# Shaping a nanobody against RecX

A phenylalanine stands on a helix of the regulatory protein RecX from Flavobacteriales, with valines, leucines and acidic residues nearby. This patch is the site for our nanobody. All structures and binding changes here are calculated, and only experiments could confirm them.

Target sequence: MKSECKYSLLEAKQKIEAYCAYQDRCHSEVENKLFSWGLDEEDRNVLIADLISNRFLDEERFAESFVSGKFNIKKWGRNKIKQHLKQKRVSEYTIKKGMAIIEPEVYFSTLVQLAERKKASLKSSENQWQQRAKVMRYLHSKGYEQNLIYEVINDLFSGEEN

Starting nanobody: QVQLVESGGGLVQAGGSLRLSCAASGYTGSIEFMGWYRQAPGKERELVAGIVIRSGIKYYADSVKGRFTISRDNAKNTVYLQMNSLKPEDTAVYYCAALGKGATRISYWGQGTQVTVSS

Computed backbone of the complex, before any changes:
Amino acid sequence: MKSECKYSLLEAKQKIEAYCAYQDRCHSEVENKLFSWGLDEEDRNVLIADLISNRFLDEERFAESFVSGKFNIKKWGRNKIKQHLKQKRVSEYTIKKGMAIIEPEVYFSTLVQLAERKKASLKSSENQWQQRAKVMRYLHSKGYEQNLIYEVINDLFSGEEN
Amino acid sequence: QVQLVESGGGLVQAGGSLRLSCAASGYTGSIEFMGWYRQAPGKERELVAGIVIRSGIKYYADSVKGRFTISRDNAKNTVYLQMNSLKPEDTAVYYCAALGKGATRISYWGQGTQVTVSS
Repeated sequence: MKSECKYSLLEAKQKIEAYCAYQDRCHSEVENKLFSWGLDEEDRNVLIADLISNRFLDEERFAESFVSGKFNIKKWGRNKIKQHLKQKRVSEYTIKKGMAIIEPEVYFSTLVQLAERKKASLKSSENQWQQRAKVMRYLHSKGYEQNLIYEVINDLFSGEEN
Repeated sequence: QVQLVESGGGLVQAGGSLRLSCAASGYTGSIEFMGWYRQAPGKERELVAGIVIRSGIKYYADSVKGRFTISRDNAKNTVYLQMNSLKPEDTAVYYCAALGKGATRISYWGQGTQVTVSS
């Protein structure tokens, strides 16, 4: 069964350029948008090639913007950022390049700040093991690496007596 | 506004030890993190160890865990890196670094001190 395309090729070009100009897009987002308009594979490939040629679509720029936004605003750890970029079919090479914008000391300092704030929000009536578990679970849900979480947690609770 | 001065580098045989010092002066109250980077010839600079100033929580790169120890003298705004069981691959210029509160990258760098580990 043939689907009716919503737009002429020229109309689709103008609309997809606006879609990319609004915010950085990855290849899969552009492809899905064009598909939703009813464009066939040949027309989608032509438009995607044109977008790349004119730098409307740049997956490295997208990855950097995504990493920056998720880390600086949402405070996501690298595992969660990587997971979401993989779901968007961004290549391993491009993910690695995008992740490089996170400075290691800023990443560690952010992890420590999150751990401290979470601990401070917990009830003082909870024992150390309950508090450790809650802080650890929170940091893991934000996407931080297990080995770094253990190190921060061990230091954070090291002055507390049983 | 902050100056970082390293000392303690030098030549040492494999298996030996060195202690690096980094003294911070100036408007040091805004420093959030102090640490040590190293850069071997032809390699990218890497964070080796660091300490979050307010909490005392410490970072170590996997390559130095168990051999290097970072410590801080709060009264003197000085950070130390005790390097034990040194290997030839530890050979590098070591840079003291400080991150200012709210900064997105290292705010202050020392001049660097050479550490050379001979076999």

Numbering runs sequentially along each chain, without an antibody scheme. The phenylalanine is the target's F108, initially touched by the nanobody's V52, I57 and Y59. Substitutions are always in the nanobody, and each mutant is built from and compared with the current lead, the best design so far.

## G29D, I106K and S107T

In CDR3, I106 lies against target E105 and hydrogen-bonds to it through the backbone. Neither S107 nor CDR1's G29 has a lasting contact.

Predicted binding is much stronger, and this mutant becomes the current lead. D29 and K106 make no stable contacts, but T107 touches and hydrogen-bonds to E105. Framework Y37 gains packing against target P104 and E105, while nanobody R105 trades target E103 for a hydrogen bond to T110. Threonine's hydroxyl and methyl groups may suit the glutamate, though no substitution is isolated.

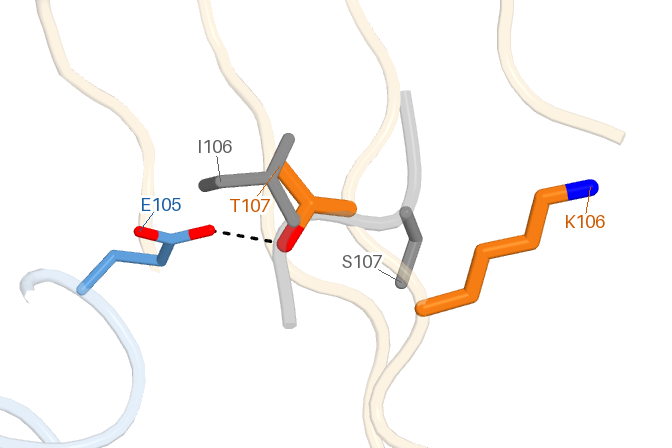
I106K and S107T near target E105, with old side chains gray, new ones orange and target residues blue. Here and below, any dashes link polar atoms that lie close in one sampled model; some don't hold up in repeat predictions, and the text doesn't count them.

## R54S and G100V

CDR2's R54 initially formed a salt bridge with target E116, but in the current lead neither it nor CDR3's G100 consistently touches RecX.

The mutant is predicted to bind more tightly, and both substitutions are kept. S54 grazes E116, V100 has no regular partner, and nanobody E32 gains hydrogen bonds to target S109 and Q113. The benefit may be indirect, through loop positioning.

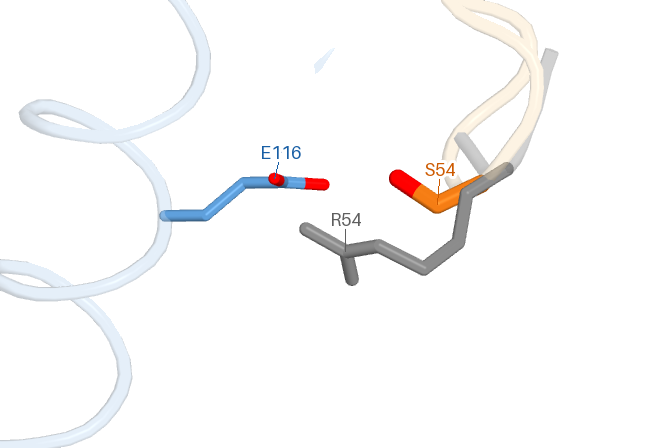
R54S beside target E116.

## D29G and V52T

D29G restores CDR1's glycine at a position without lasting contacts. CDR2's V52 rests against target F108 and V112.

Predicted binding is stronger, giving a new current lead. G29 still has no partner, and T52 keeps both of valine's. Nanobody F33 now reaches F108, and Y37 regains a contact with target P104 lost in the previous step. Threonine preserves valine's branched shape, and subtle repacking may contribute.

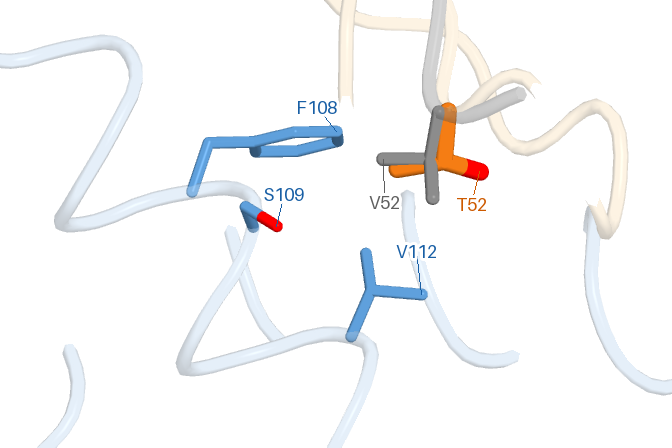
V52T with target F108, S109 and V112.

## T52V and L99I

T52 touches target F108 and V112, while CDR3's L99 covers target E105 and V106.

Predicted binding is weaker, so the current lead stands. Both new residues keep those partners, and V52 adds target S109, but nanobody F33 loses F108. This fits a preference for threonine at 52, although isoleucine's different branching could also be responsible.

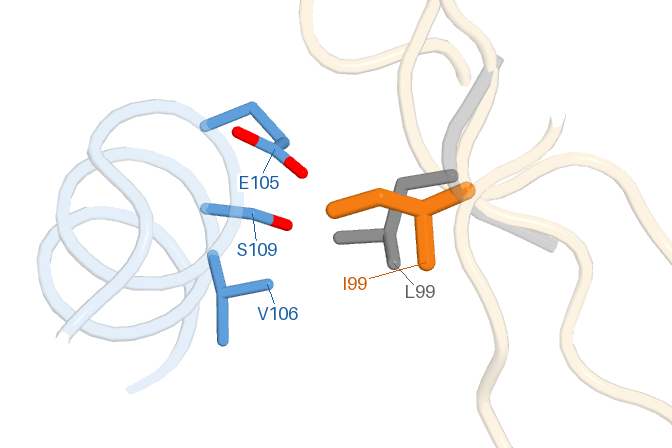
L99I with target E105, V106 and S109.

## F33Q and I57A

CDR1's F33 lies against target E105 and F108. CDR2's I57 nestles among target F108, V112, V152, D155 and L156.

This mutant is predicted to bind far more weakly and is set aside. No reliable binding arrangement emerges. Replacing a ring with an amide and trimming isoleucine to a methyl probably removes too much nonpolar surface.

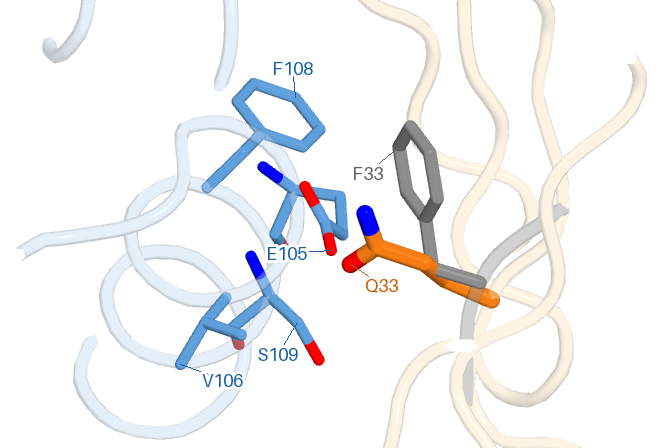
F33Q overlaid on the current lead's complex, near target E105 and F108.

## G56K and L99V

CDR2's G56 only brushes target D155, and L99 contacts target E105 and V106.

Predicted binding is much weaker, and neither substitution is kept. K56 finds no lasting partner despite the nearby aspartate, and the shorter V99 loses V106. Lost reach at 99 or lost glycine flexibility could explain the result.

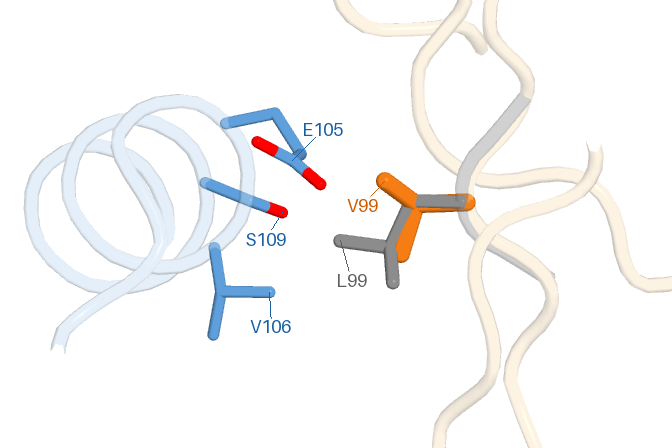
L99V with target E105, V106 and S109.

## K58T and Y59R

In CDR2, K58 makes a backbone hydrogen bond to target D155, and Y59 leans on target F108 and L148.

Again, predicted binding is far weaker, leaving the current lead in place. The nanobody shifts: T58 has no stable contact, R59 meets target F56, and Y37 loses its packing against target P104 and E105. Arginine is probably a poor substitute for a ring between hydrophobic residues.

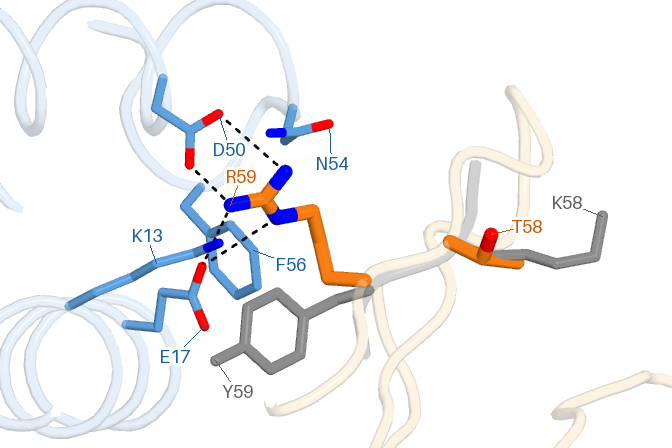
K58T and Y59R, with the current lead overlaid on the mutant, near target D50, N54 and F56.

## Y59R and L99R

Y59 touches target F108 and L148, while L99 meets target E105 and V106.

The mutant is predicted to bind much more weakly and is dropped. Its placement is uncertain, so new contacts cannot be assigned. Acidic neighbors apparently do not compensate for putting charges at these packing positions.

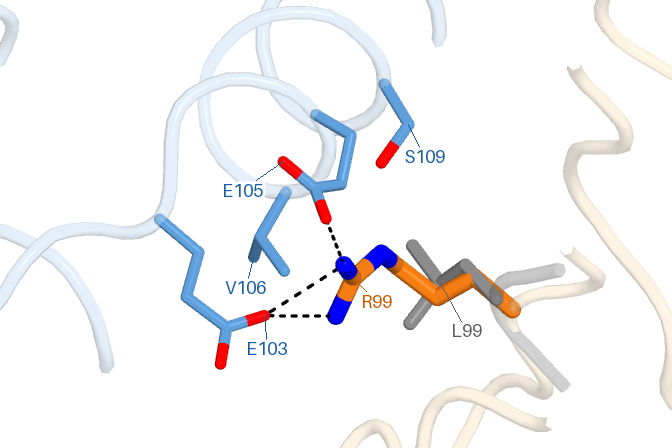
L99R with target E103, E105 and V106.

## F33D and T52K

F33 and T52 both touch target F108, and also reach target E105 and V112, respectively.

Predicted binding is far weaker, with no dependable model of the complex, and the current lead stays. Aspartate may repel E105, while lysine may be too long and charged for threonine's space.

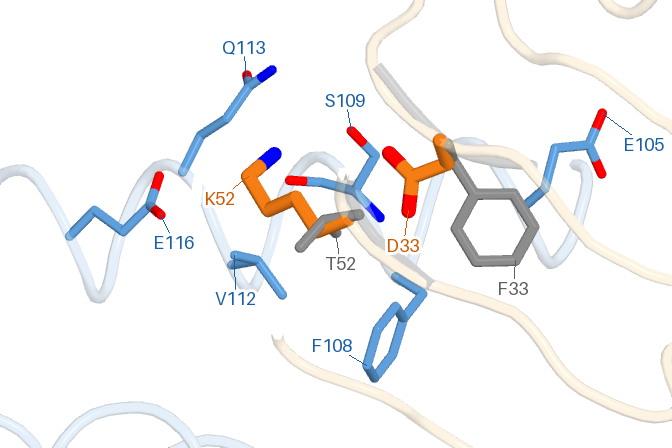
F33D and T52K overlaid on the current lead's complex, near target E105, F108 and V112.

## T52K and I57L

T52 and I57 share target F108 and V112, with I57 extending to V152, D155 and L156.

The pair is predicted to bind much more weakly, lacks a clear docking position and is discarded. Lysine at 52 is again a plausible cause, so this says little about leucine alone.

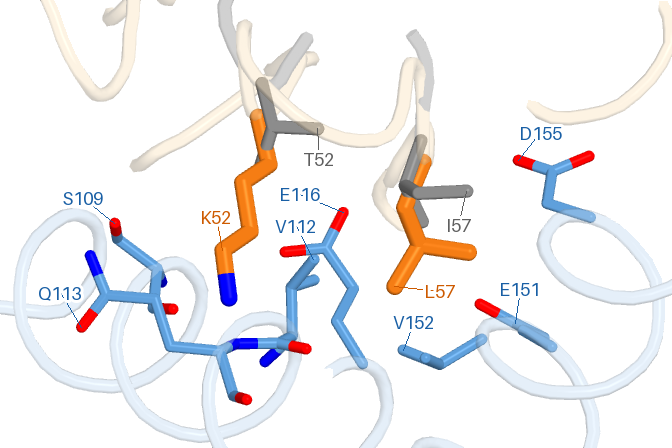
T52K and I57L overlaid on the current lead's complex, near target V112, V152 and D155.

## G56E and K58Y

G56 sits at the edge of target D155, to which K58 hydrogen-bonds through the backbone.

Predicted binding is much weaker, and the mutant, which cannot be placed reliably, is not kept. Adding a negative charge and removing a positive one beside an aspartate is probably unfavorable. Losing glycine may also strain the loop.

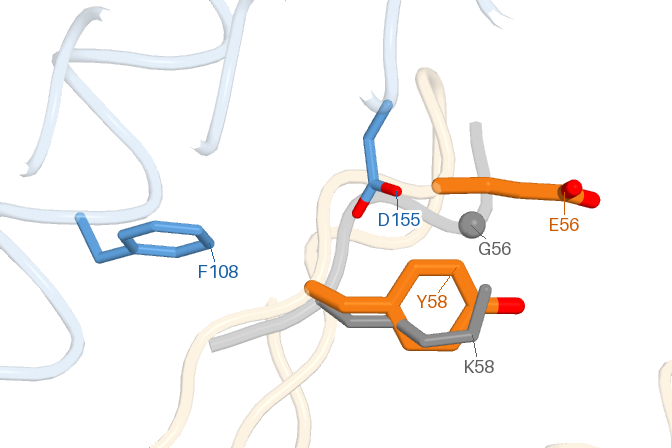
G56E and K58Y overlaid on the current lead's complex, near target F108 and D155.

## E32Q and S55Y

CDR1's E32 hydrogen-bonds to target S109 and Q113, and CDR2's S55 to target E116.

This mutant is predicted to bind far more weakly, so the current lead remains. No trustworthy arrangement is found. Glutamine may accept hydrogen bonds less well than glutamate, and tyrosine may crowd the space serine fits.

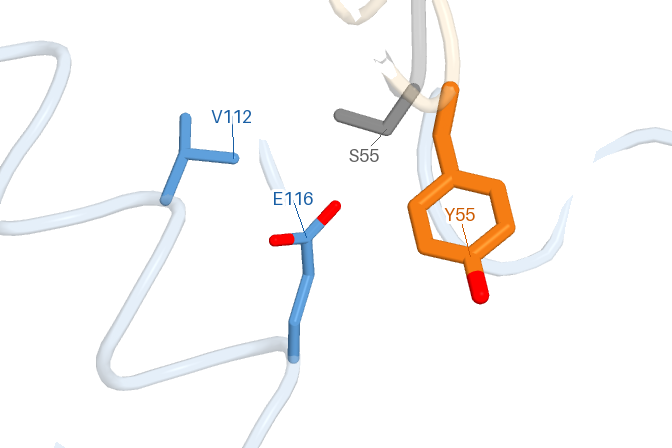
S55Y overlaid on the current lead's complex, near target V112 and E116.

## L99K and R105Y

In CDR3, L99 rests on target E105 and V106, and R105 hydrogen-bonds to target T110.

Predicted binding is much weaker, the docking is unresolved, and both substitutions are dropped. Lysine lacks leucine's branched nonpolar tip, and tyrosine may not reproduce arginine's hydrogen bond.

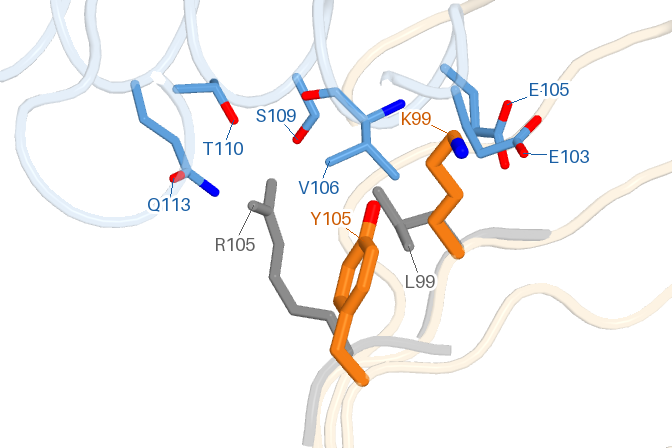
L99K and R105Y overlaid on the current lead's complex, near target E105, V106 and T110.

## R105H and T107R

Nanobody R105 hydrogen-bonds to target T110, while T107 touches and hydrogen-bonds to target E105.

The mutant is predicted to bind far more weakly and is set aside. R107 forms salt bridges with target E103 and E105, but H105 exchanges the T110 bond for contact with target V106, and Y37 loses target P104. Exposed salt bridges often contribute little, and may not offset these losses.

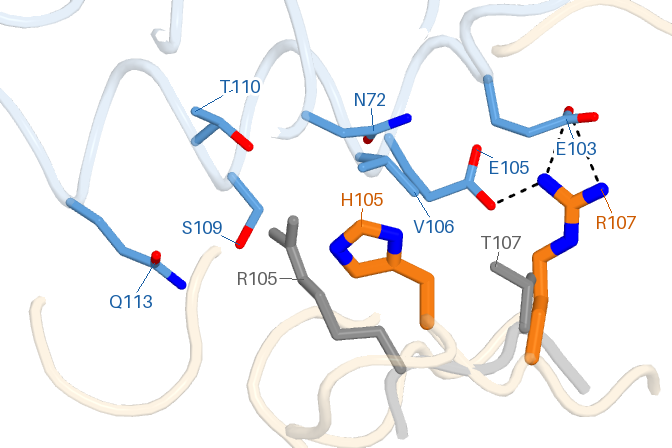
R105H and T107R with target E103, E105, V106 and T110.

## F33L, I57V and R105F

F33 touches target E105 and F108, I57 fills the patch from target F108 to L156, and R105 bonds to target T110.

Predicted binding is much weaker, with no settled placement, and the current lead is unchanged. Leucine and valine stay hydrophobic but are smaller, and phenylalanine's side chain cannot hydrogen-bond like arginine's. Any of these could matter.

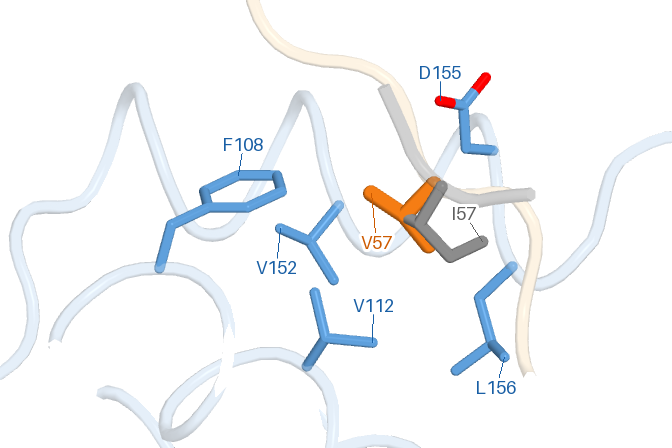
I57V overlaid on the current lead's complex, near target F108, V112, V152 and L156.

## F33S and I57Q

F33 and I57 both meet target F108, with I57 also reaching the target's V112, V152, D155 and L156.

The mutant is predicted to bind far more weakly and is not kept. Its position on RecX is uncertain. Polar side chains probably cover this largely nonpolar surface poorly.

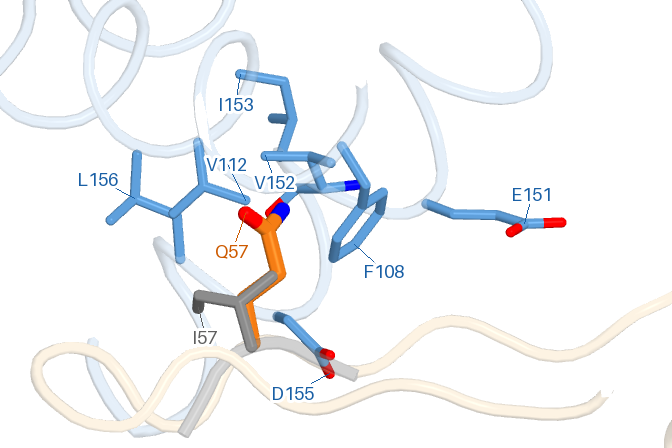
I57Q overlaid on the current lead's complex, near target F108, V112, V152 and L156.

## The final design

The best design is the lead reached with D29G and V52T. It differs from the start by V52T, R54S, G100V, I106K and S107T. Its predicted binding is much stronger than the start's, and its interface is modelled with confidence.

Final nanobody: QVQLVESGGGLVQAGGSLRLSCAASGYTGSIEFMGWYRQAPGKERELVAGITISSGIKYYADSVKGRFTISRDNAKNTVYLQMNSLKPEDTAVYYCAALVKGATRKTYWGQGTQVTVSS

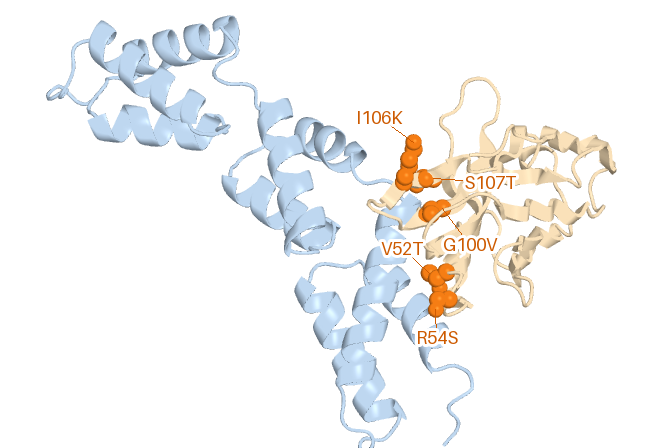
The final complex, with RecX pale blue, the nanobody pale orange and side chains that differ from the start as orange spheres.

## What RecX wants from a binder

The predictions favor close, uncharged packing around target F108: aromatic rings at nanobody positions 33 and 59, a compact threonine at 52 and isoleucine at 57. Leucine at 99 covers target E105 and V106.

Polar contacts surround this core. Nanobody Y37 and T107 hydrogen-bond to target E105, E32 to S109 and Q113, S55 to E116, R105 to T110, and K58, through the backbone, to D155. Framework R45 and K65 form salt bridges with target E103 and E151.

Because substitutions came in groups, individual preferences remain inferences. Still, the predictions favor keeping glycine at 56 and these hydrogen-bonding partners, and they argue against shrinking the core side chains or putting charges among them, even beside the target's acidic residues.